Minibinder variants against a Metamycoplasma nucleosidase

An isoleucine on a target helix, touched by four side chains of the starting binder, marks this site on 5'-methylthioadenosine/S-adenosylhomocysteine nucleosidase from Metamycoplasma. All structures and outcomes here come from computation, not experiment.

Target: MVLFIFAEKEEYEMILPHIEIIEENVFENDFNKFQSFNLCEYNKKKFYIACSGVGKVNASLYLSNICNICPTITQIVNIGPAASIGNEKIGDYYLIKNSYYYDVDLTSLPNYKIGMLPNMSITFKTSEILNNILQILFDNNIKYCDNATADHFATEKDIALIQNNFKDAKTIDMELTSYIHTAQFYKMPIASIKVISDNLTKKSNANDYKNNSLIWKTAIAKLILKILEGGK

Starting binder (86 residues): SKKIIREKIENMYEAVDNANSEEDFELIFFRAFDLATYVERAQQKSKDSDDFYDDFDDDFDDDDVLDEELEELVEKIKKKRNKISE

Backbone model:
């Protein structure tokens, strides 16, 4: 079964009128009320929806728990909002090929680059097979890009660091690289579609994220439905 | 394992040929999408293996095309669905 994973419940809330929740909180997590793991159904197709919480630690910790406890999950799909580093249009969406940590900095040590952890690649890669199937589903019309993740809300102050180190990163978030990192650890295929919610070139980007919420929430729901409906 | 995955793909071509409703195509797509994990794991195991036993298996080279076989199935699902909805 597919797991759709989100940082916050509001990211998927627009899908709720279209699906049935068969079992809420398939496993209990007493640590945070914002975390959830639900068994869902759409037209006799069963799948999971999970909310991990915001940030790298919440993302990795909760997804790891899910992967250990739920053997029926075969693959992970993340669909969520992201900031644009450039002029990408609000509500546009991108299929993520590679993702990076842009707040990992060991460059005070010899032979380290931004995003490099010891004994690890800088690049965290999504599933090529899932990406190719999703491209077929979308008539090969989804644009690819790379993503960069950090444990802070991105602003214009982050543009230079990201552009200088990760030239193909167009989308910026707080979780995706941790989801991919965790999925790779468990040998779990993962794909991610990011929906543009705000632009880092605007000082108002945090307010724009909030003010554009209907646009990017609606886009997320449409993307989930397109996958659930086999591309109709 | 490899033969089982390929047999599942072949059986799904029969399901596509018999499909005539939106629900049929949605279900068949979801089954094909679910197979992607098993195809990826089978191909990853072949690439990570330094094991000379793979050299004795006449069909281990076929693992490199399993992703293409699954993608062709997904293309057929979409093509037939679009044709029926015309």
């Amino acid at each position: 079964m597919v797991l759709f994973i989100f940082a916050e419940k509001e990211e998927y809330e627009m899908i709720l009128p279209h699906i049935e929740i068969i079992e809420e909180n398939v496993f209990e997590n007493d640590f945070n009320k914002f975390q959830s793991f639900n068994l869902c159904e759409y037209n006799k197709k069963k799948f999971y929806i999970a909310c991990s919480g915001v940030g790298k630690v919440n993302a990795s910790l909760y997804l790891s728990n899910i992967c250990n406890i739920c053997p029926t999950i075969t693959q992970i799909v993340n669909i969520g909002p992201a900031a644009s580093i450039g002029n990408e249009k609000i509500g546009d969406y991108y299929l993520i090929k590679n993702s990076y940590y842009y707040d990992v900095d060991l460059t005070s040590l010899p032979n380290y680059k931004i995003g490099m952890l010891p004994n690890m690649s800088i690049t965290f890669k999504t599933s090529e097979i899932l990406n190719n199937i999703l491209q077929i589903l979308f008539d090969n019309n989804i644009k690819y890009c790379d993503n960069a993740t950090a444990d802070h809300f991105a602003t214009e102050k982050d543009i230079a660091l990201i552009q200088n180190n990760f030239k193909d990163a167009k989308t910026i978030d707080m979780e995706l690289t941790s989801y991919i990192h965790t999925a790779q650890f468990y040998k779990m295929p993962i794909a991610s579609i990011k929906v543009i919610s705000d632009n880092l070139t605007k000082k108002s980007n945090a307010n724009d994220y909030k003010n554009n919420s209907l646009i990017w929430k609606t886009a997320i729901a449409k993307l989930i439905l397109k996958i659930l409906e086999g591309g109709k | 394992s490899k033969k089982i995955i390929r047999e599942k793909i072949e059986n799904m071509y029969e399901a596509v040929d018999n499909a005539n409703s939106e629900e049929d195509f949605e279900l068949i797509f979801f089954r094909a999408f679910d197979l992607a994990t098993y195809v990826e794991r089978a191909q990853q195991k072949s690439k990570d293996s330094d094991d000379f036993y793979d050299d004795f298996d006449d069909d281990f080279d076929d693992d490199d095309v399993l992703d293409e076989e699954l993608e062709e199935l997904v293309e057929k699902i979409k093509k037939k669905r679009n044709k029926i909805s015309e």

That isoleucine is target Ile133. Binder helices 2 and 3 cover it, along with neighbouring target strands and loops. Every edit is to the binder, and each variant is compared with the parent, the best design so far.

(1) With p.Leu70Ala and p.Arg81Gln, the modelled interface deteriorates sharply. In the parent's helix 3, Leu70 rests on target Ile133, while Arg81 hydrogen-bonds to the backbone of target Glu229 and Gly230. Both replacements are shorter and may fall short of these partners, but the variant cannot be placed reliably.

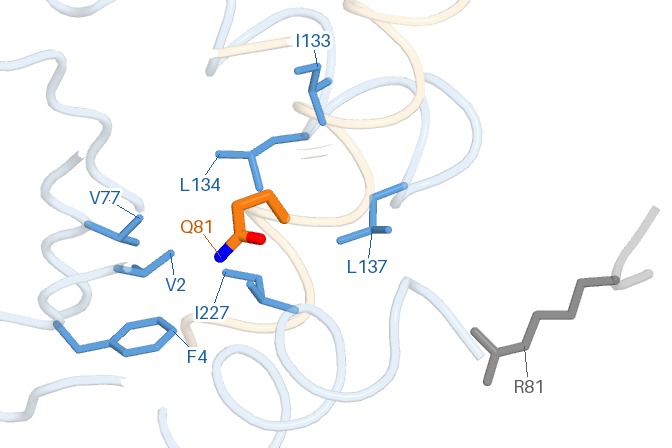
The p.Arg81Gln edit, overlaid on the parent's pose near target Ile133, Leu137 and Ile227, with the old side chain gray, the new one orange and target residues blue. In every panel, a dashed line is a polar contact in that particular model; the text goes by what most predictions agree on, which may be fewer bonds.

(2) The pair p.Glu71Gln and p.Lys78Gly is predicted to diminish binding greatly, leaving the binding mode uncertain. Parent Glu71 hydrogen-bonds to target Asn132, and Lys78 forms a salt bridge with target Asp139. Glutamine can still hydrogen-bond, whereas glycine removes the charge and may loosen helix 3, making it the likelier cause.

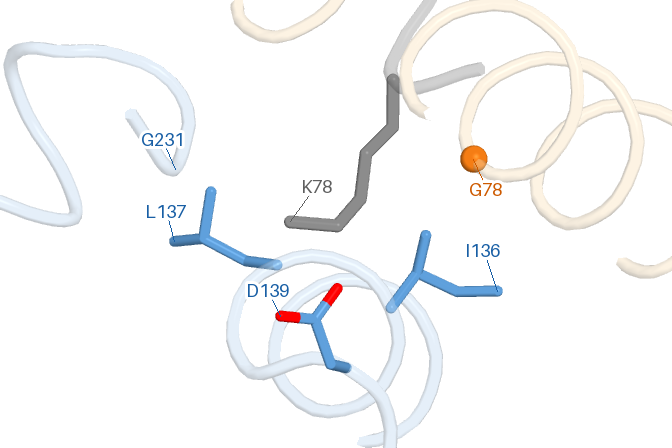
The p.Lys78Gly edit with target Ile136, Leu137 and Asp139.

(3) Combining p.Glu22Ser, p.Leu70His and p.Arg81Lys makes the modelled interface deteriorate severely. No dependable placement emerges. Parent Glu22 touches target Lys232. Histidine puts a polar ring where leucine met target Ile133, and lysine keeps the charge of Arg81 without its branched hydrogen-bonding group; either could contribute.

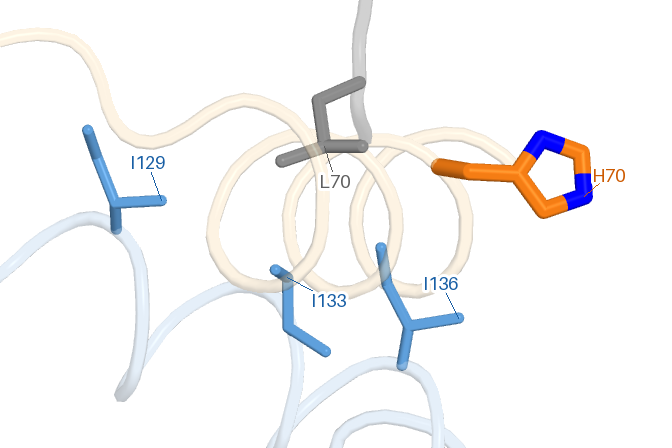
The p.Leu70His edit, overlaid on the parent's pose, with target Ile129, Ile133 and Ile136.

(4) Together, p.Phe33Tyr, p.Glu71Gln and p.Val74Ala are predicted to diminish binding heavily, and docking becomes uncertain. Parent Phe33, on helix 2, sits among target Val2, Val77, Leu130, Ile133 and Leu134, a greasy pocket probably ill suited to a hydroxyl. Alanine also offers less than Val74 to target Ile133 and Ile136.

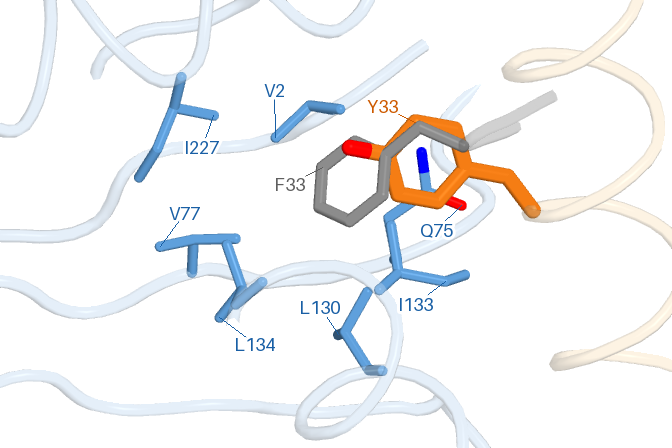
The p.Phe33Tyr edit with target Val2, Val77, Leu130 and Ile133.

(5) With p.Glu26Ala and p.Thr37Ala, both on helix 2, the modelled interface improves. Ala26 gives up a salt bridge to target Lys45 but still touches target Glu229, perhaps easing repulsion between acids. Ala37 loses a hydrogen bond to the target Thr74 backbone, keeps its packing against Thr74 and Pro189, and adds Gln75, suggesting a closer fit. Both edits pass into the new parent.

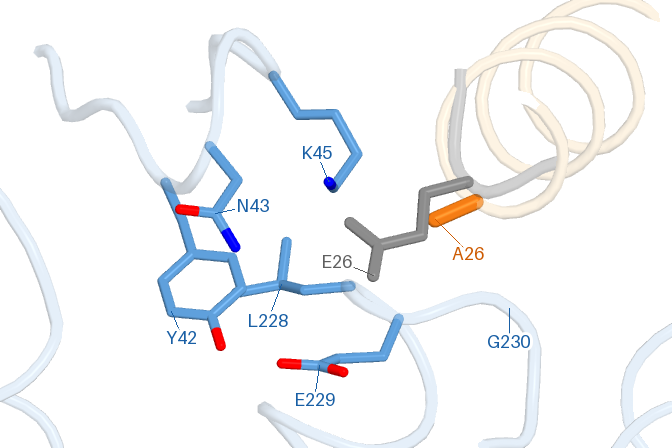
The p.Glu26Ala edit with target Lys45, Leu228 and Glu229.

(6) Introducing p.Glu40Ser, p.Phe56Tyr and p.Glu75Ser leaves predicted binding essentially unchanged. Ser40 loses a hydrogen bond to target Ser127 and contact with Ile129, which binder Ala36 now meets. Ser75 only grazes target Ile136, and loop position 56 has no steady target contact. The lost interactions appear dispensable, and the parent stays.

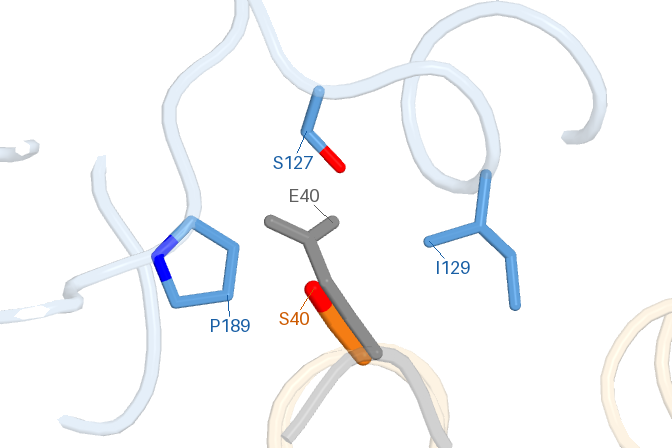
The p.Glu40Ser edit with target Ser127, Ile129 and Pro189.

(7) The set p.Asn11Asp, p.Asn20Ser and p.Glu71Leu is predicted to boost binding. Leu71 gives up the hydrogen bond to target Asn132, still lies against Asn132 and Ile136, and now reaches Ile133. Positions 11 and 20 make no lasting target contact, so added hydrophobic packing is the plausible explanation, though it is not isolated. All three edits carry forward.

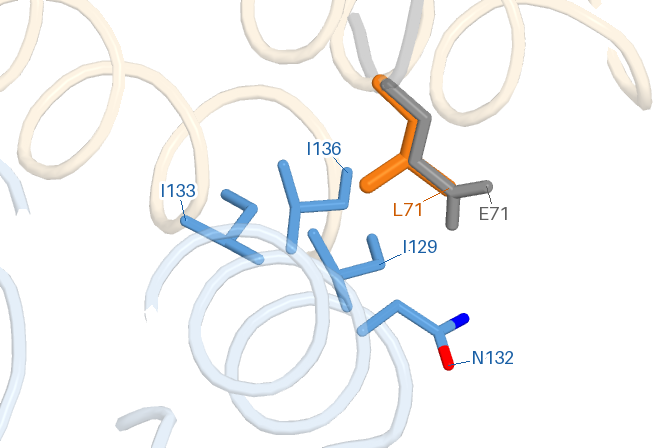
The p.Glu71Leu edit with target Asn132, Ile133 and Ile136.

(8) After p.Ala26Glu, p.Ala36Gln and p.Arg81Leu, the modelled interface deteriorates drastically and has no trustworthy arrangement. Glu26 merely restores the starting residue. Glutamine may crowd the space where helix 2's Ala36 brushes target Ile129, Leu130 and Ile133, and leucine cannot make the side-chain hydrogen bonds of Arg81.

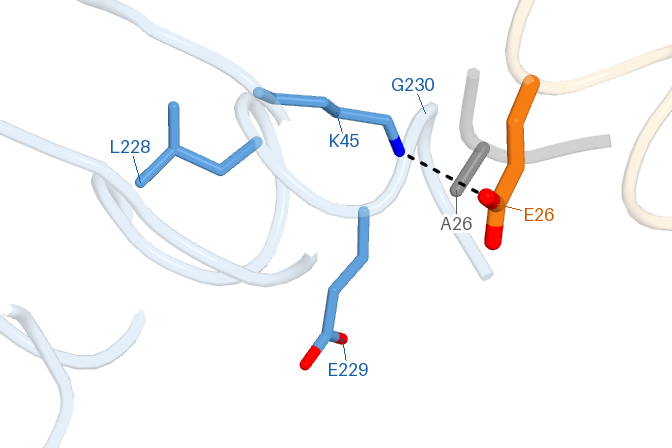
The p.Ala26Glu edit with target Lys45 and Glu229.

(9) With p.Glu23Asp and p.Gln44Ala, the modelled interface holds steady. Asp23 turns a glancing contact with target Asn43 into a hydrogen bond, while position 44 has no consistent partner either way. A polar bond at the rim may gain little over water. The parent is retained.

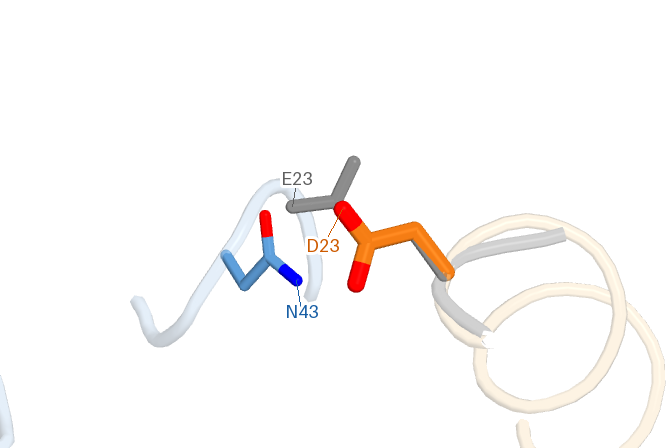
The p.Glu23Asp edit with target Asn43.

(10) Pairing p.Leu27Asp with p.Ala36Gln is predicted to diminish binding substantially. Despite its opposite charge, Asp27 hardly reaches target Lys45, which leucine lay against. Gln36 presses on target Ile129 and Ile133, while binder Phe33 loses target Val77 and binder Asp34 loses its hydrogen bond to the target Met1 backbone. This suggests that helix 2 shifts.

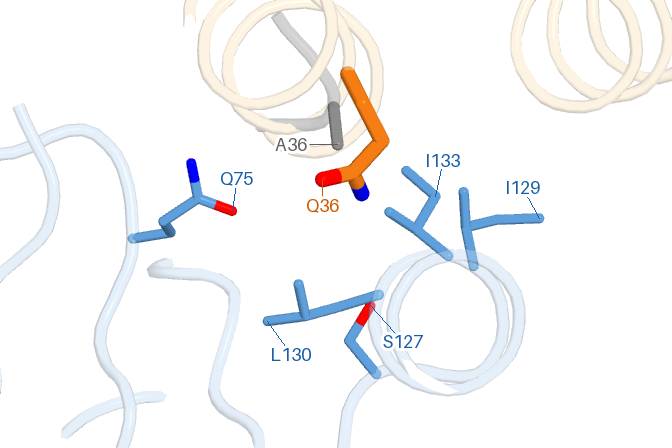
The p.Ala36Gln edit with target Ile129, Leu130 and Ile133.

(11) Under p.Phe30Val and p.Ala36Gln, the modelled interface deteriorates steeply. The binder finds no credible position. Parent Phe30 spans target Val2, Lys45 and Leu228, so the pair probably removes useful bulk at one point on helix 2 while adding unwelcome bulk at another.

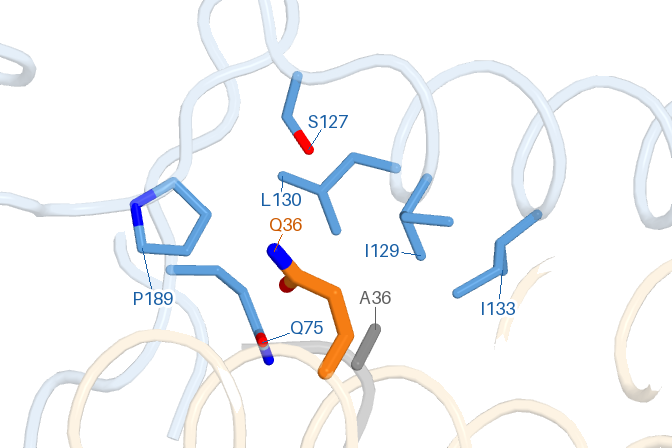
The p.Ala36Gln edit with target Gln75, Ile129, Leu130 and Ile133.

(12) The combination p.Phe30Val, p.Arg41His and p.Asp67Val is predicted to diminish binding. Val30 keeps target Lys45 but loses Val2 and Leu228, and the bond from binder Asp34 to target Met1 disappears. Position 41 switches its hydrogen bond from the backbone of target Thr74 to that of Lys187; position 67 still meets target Ile129. The missing aromatic packing is a likely contributor.

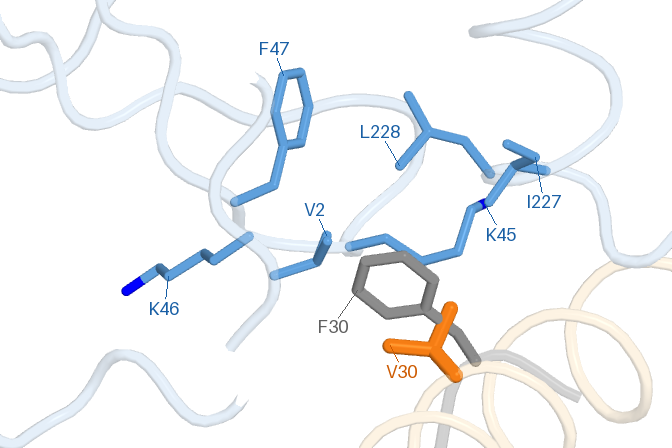
The p.Phe30Val edit with target Val2, Lys45 and Leu228.

(13) With p.Ala36Gln and p.Arg41His, the modelled interface deteriorates markedly. Gln36 hydrogen-bonds to target Gln75 and contacts Leu130 and Ile133, but His41 has no steady partner and binder Val39 leaves target Ile129. Every variant containing Gln36 fares much worse, consistent with crowding, although that edit never appears alone.

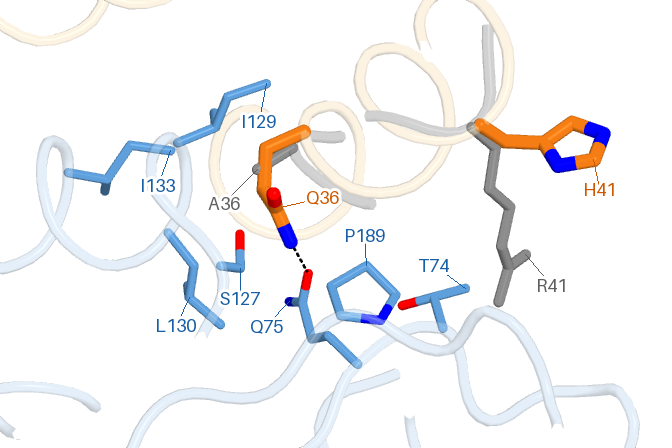
The p.Ala36Gln and p.Arg41His edits with target Thr74, Gln75, Leu130 and Ile133.

(14) Applying p.Phe33Tyr, p.Ala36Pro and p.Glu75Gly is predicted to diminish binding sharply, with no well-defined complex. Tyrosine again brings a hydroxyl to the hydrophobic pocket. Proline may kink helix 2, and glycine may soften helix 3 beside target Ile136.

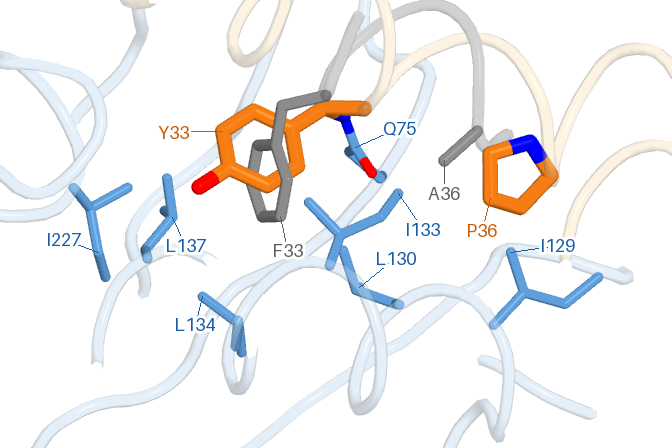
The p.Phe33Tyr and p.Ala36Pro edits with target Leu130, Ile133 and Leu134.

(15) With p.Asp67Val and p.Glu75Ser, predicted binding stays about level. Val67 meets target Ile129 as aspartate did, and Ser75 only skims target Ile136. Binder Val39 loses Ile129, and binder Lys78 nears the like-charged target Lys226. Tolerance of Val67 here points to positions 30 and 41 for the decline in variant 12. The parent stands.

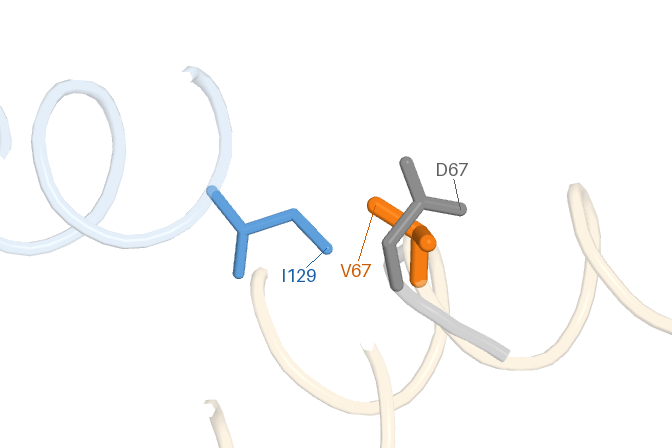
The p.Asp67Val edit with target Ile129.

The best design overall is variant 7, carrying p.Asn11Asp, p.Asn20Ser, p.Glu26Ala, p.Thr37Ala and p.Glu71Leu. Its interface is confidently modelled and is predicted to bind better than the starting one.

Final binder: SKKIIREKIEDMYEAVDNASSEEDFALIFFRAFDLAAYVERAQQKSKDSDDFYDDFDDDFDDDDVLDEELLELVEKIKKKRNKISE

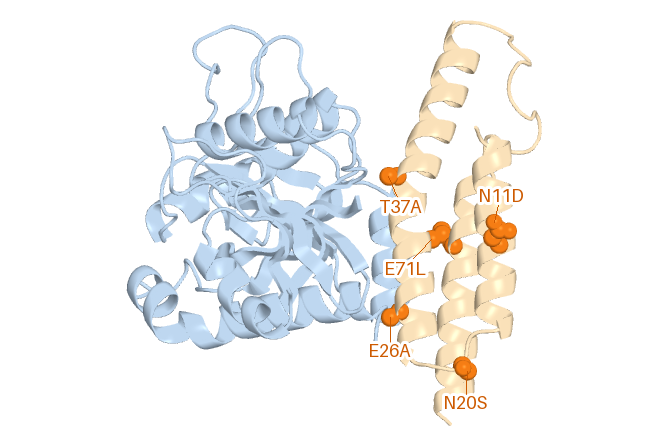
The final complex, with the target pale blue, the binder pale orange and side chains that differ from the start as orange spheres.

The predictions favor a hydrophobic core with polar anchors at its edges, though every preference is inferred from combined edits. On binder helix 2, they favor Phe33 in the pocket around target Leu130 and Ile133, Phe30 against target Val2 and Leu228, Leu27 beside target Lys45, and small residues at 26, 36 and 37. On helix 3, Leu71 and Val74 cover target Ile133 and Ile136, Lys78 pairs with target Asp139, and Arg81 holds the backbone of target Glu229 and Gly230. Binder positions 23, 40, 44, 56, 67 and 75 tolerate some substitution. The changes to avoid are a hydroxyl at 33, a smaller residue at 30, glutamine or proline at 36, glycine in helix 3, and replacement of Leu70, Arg41 or Arg81.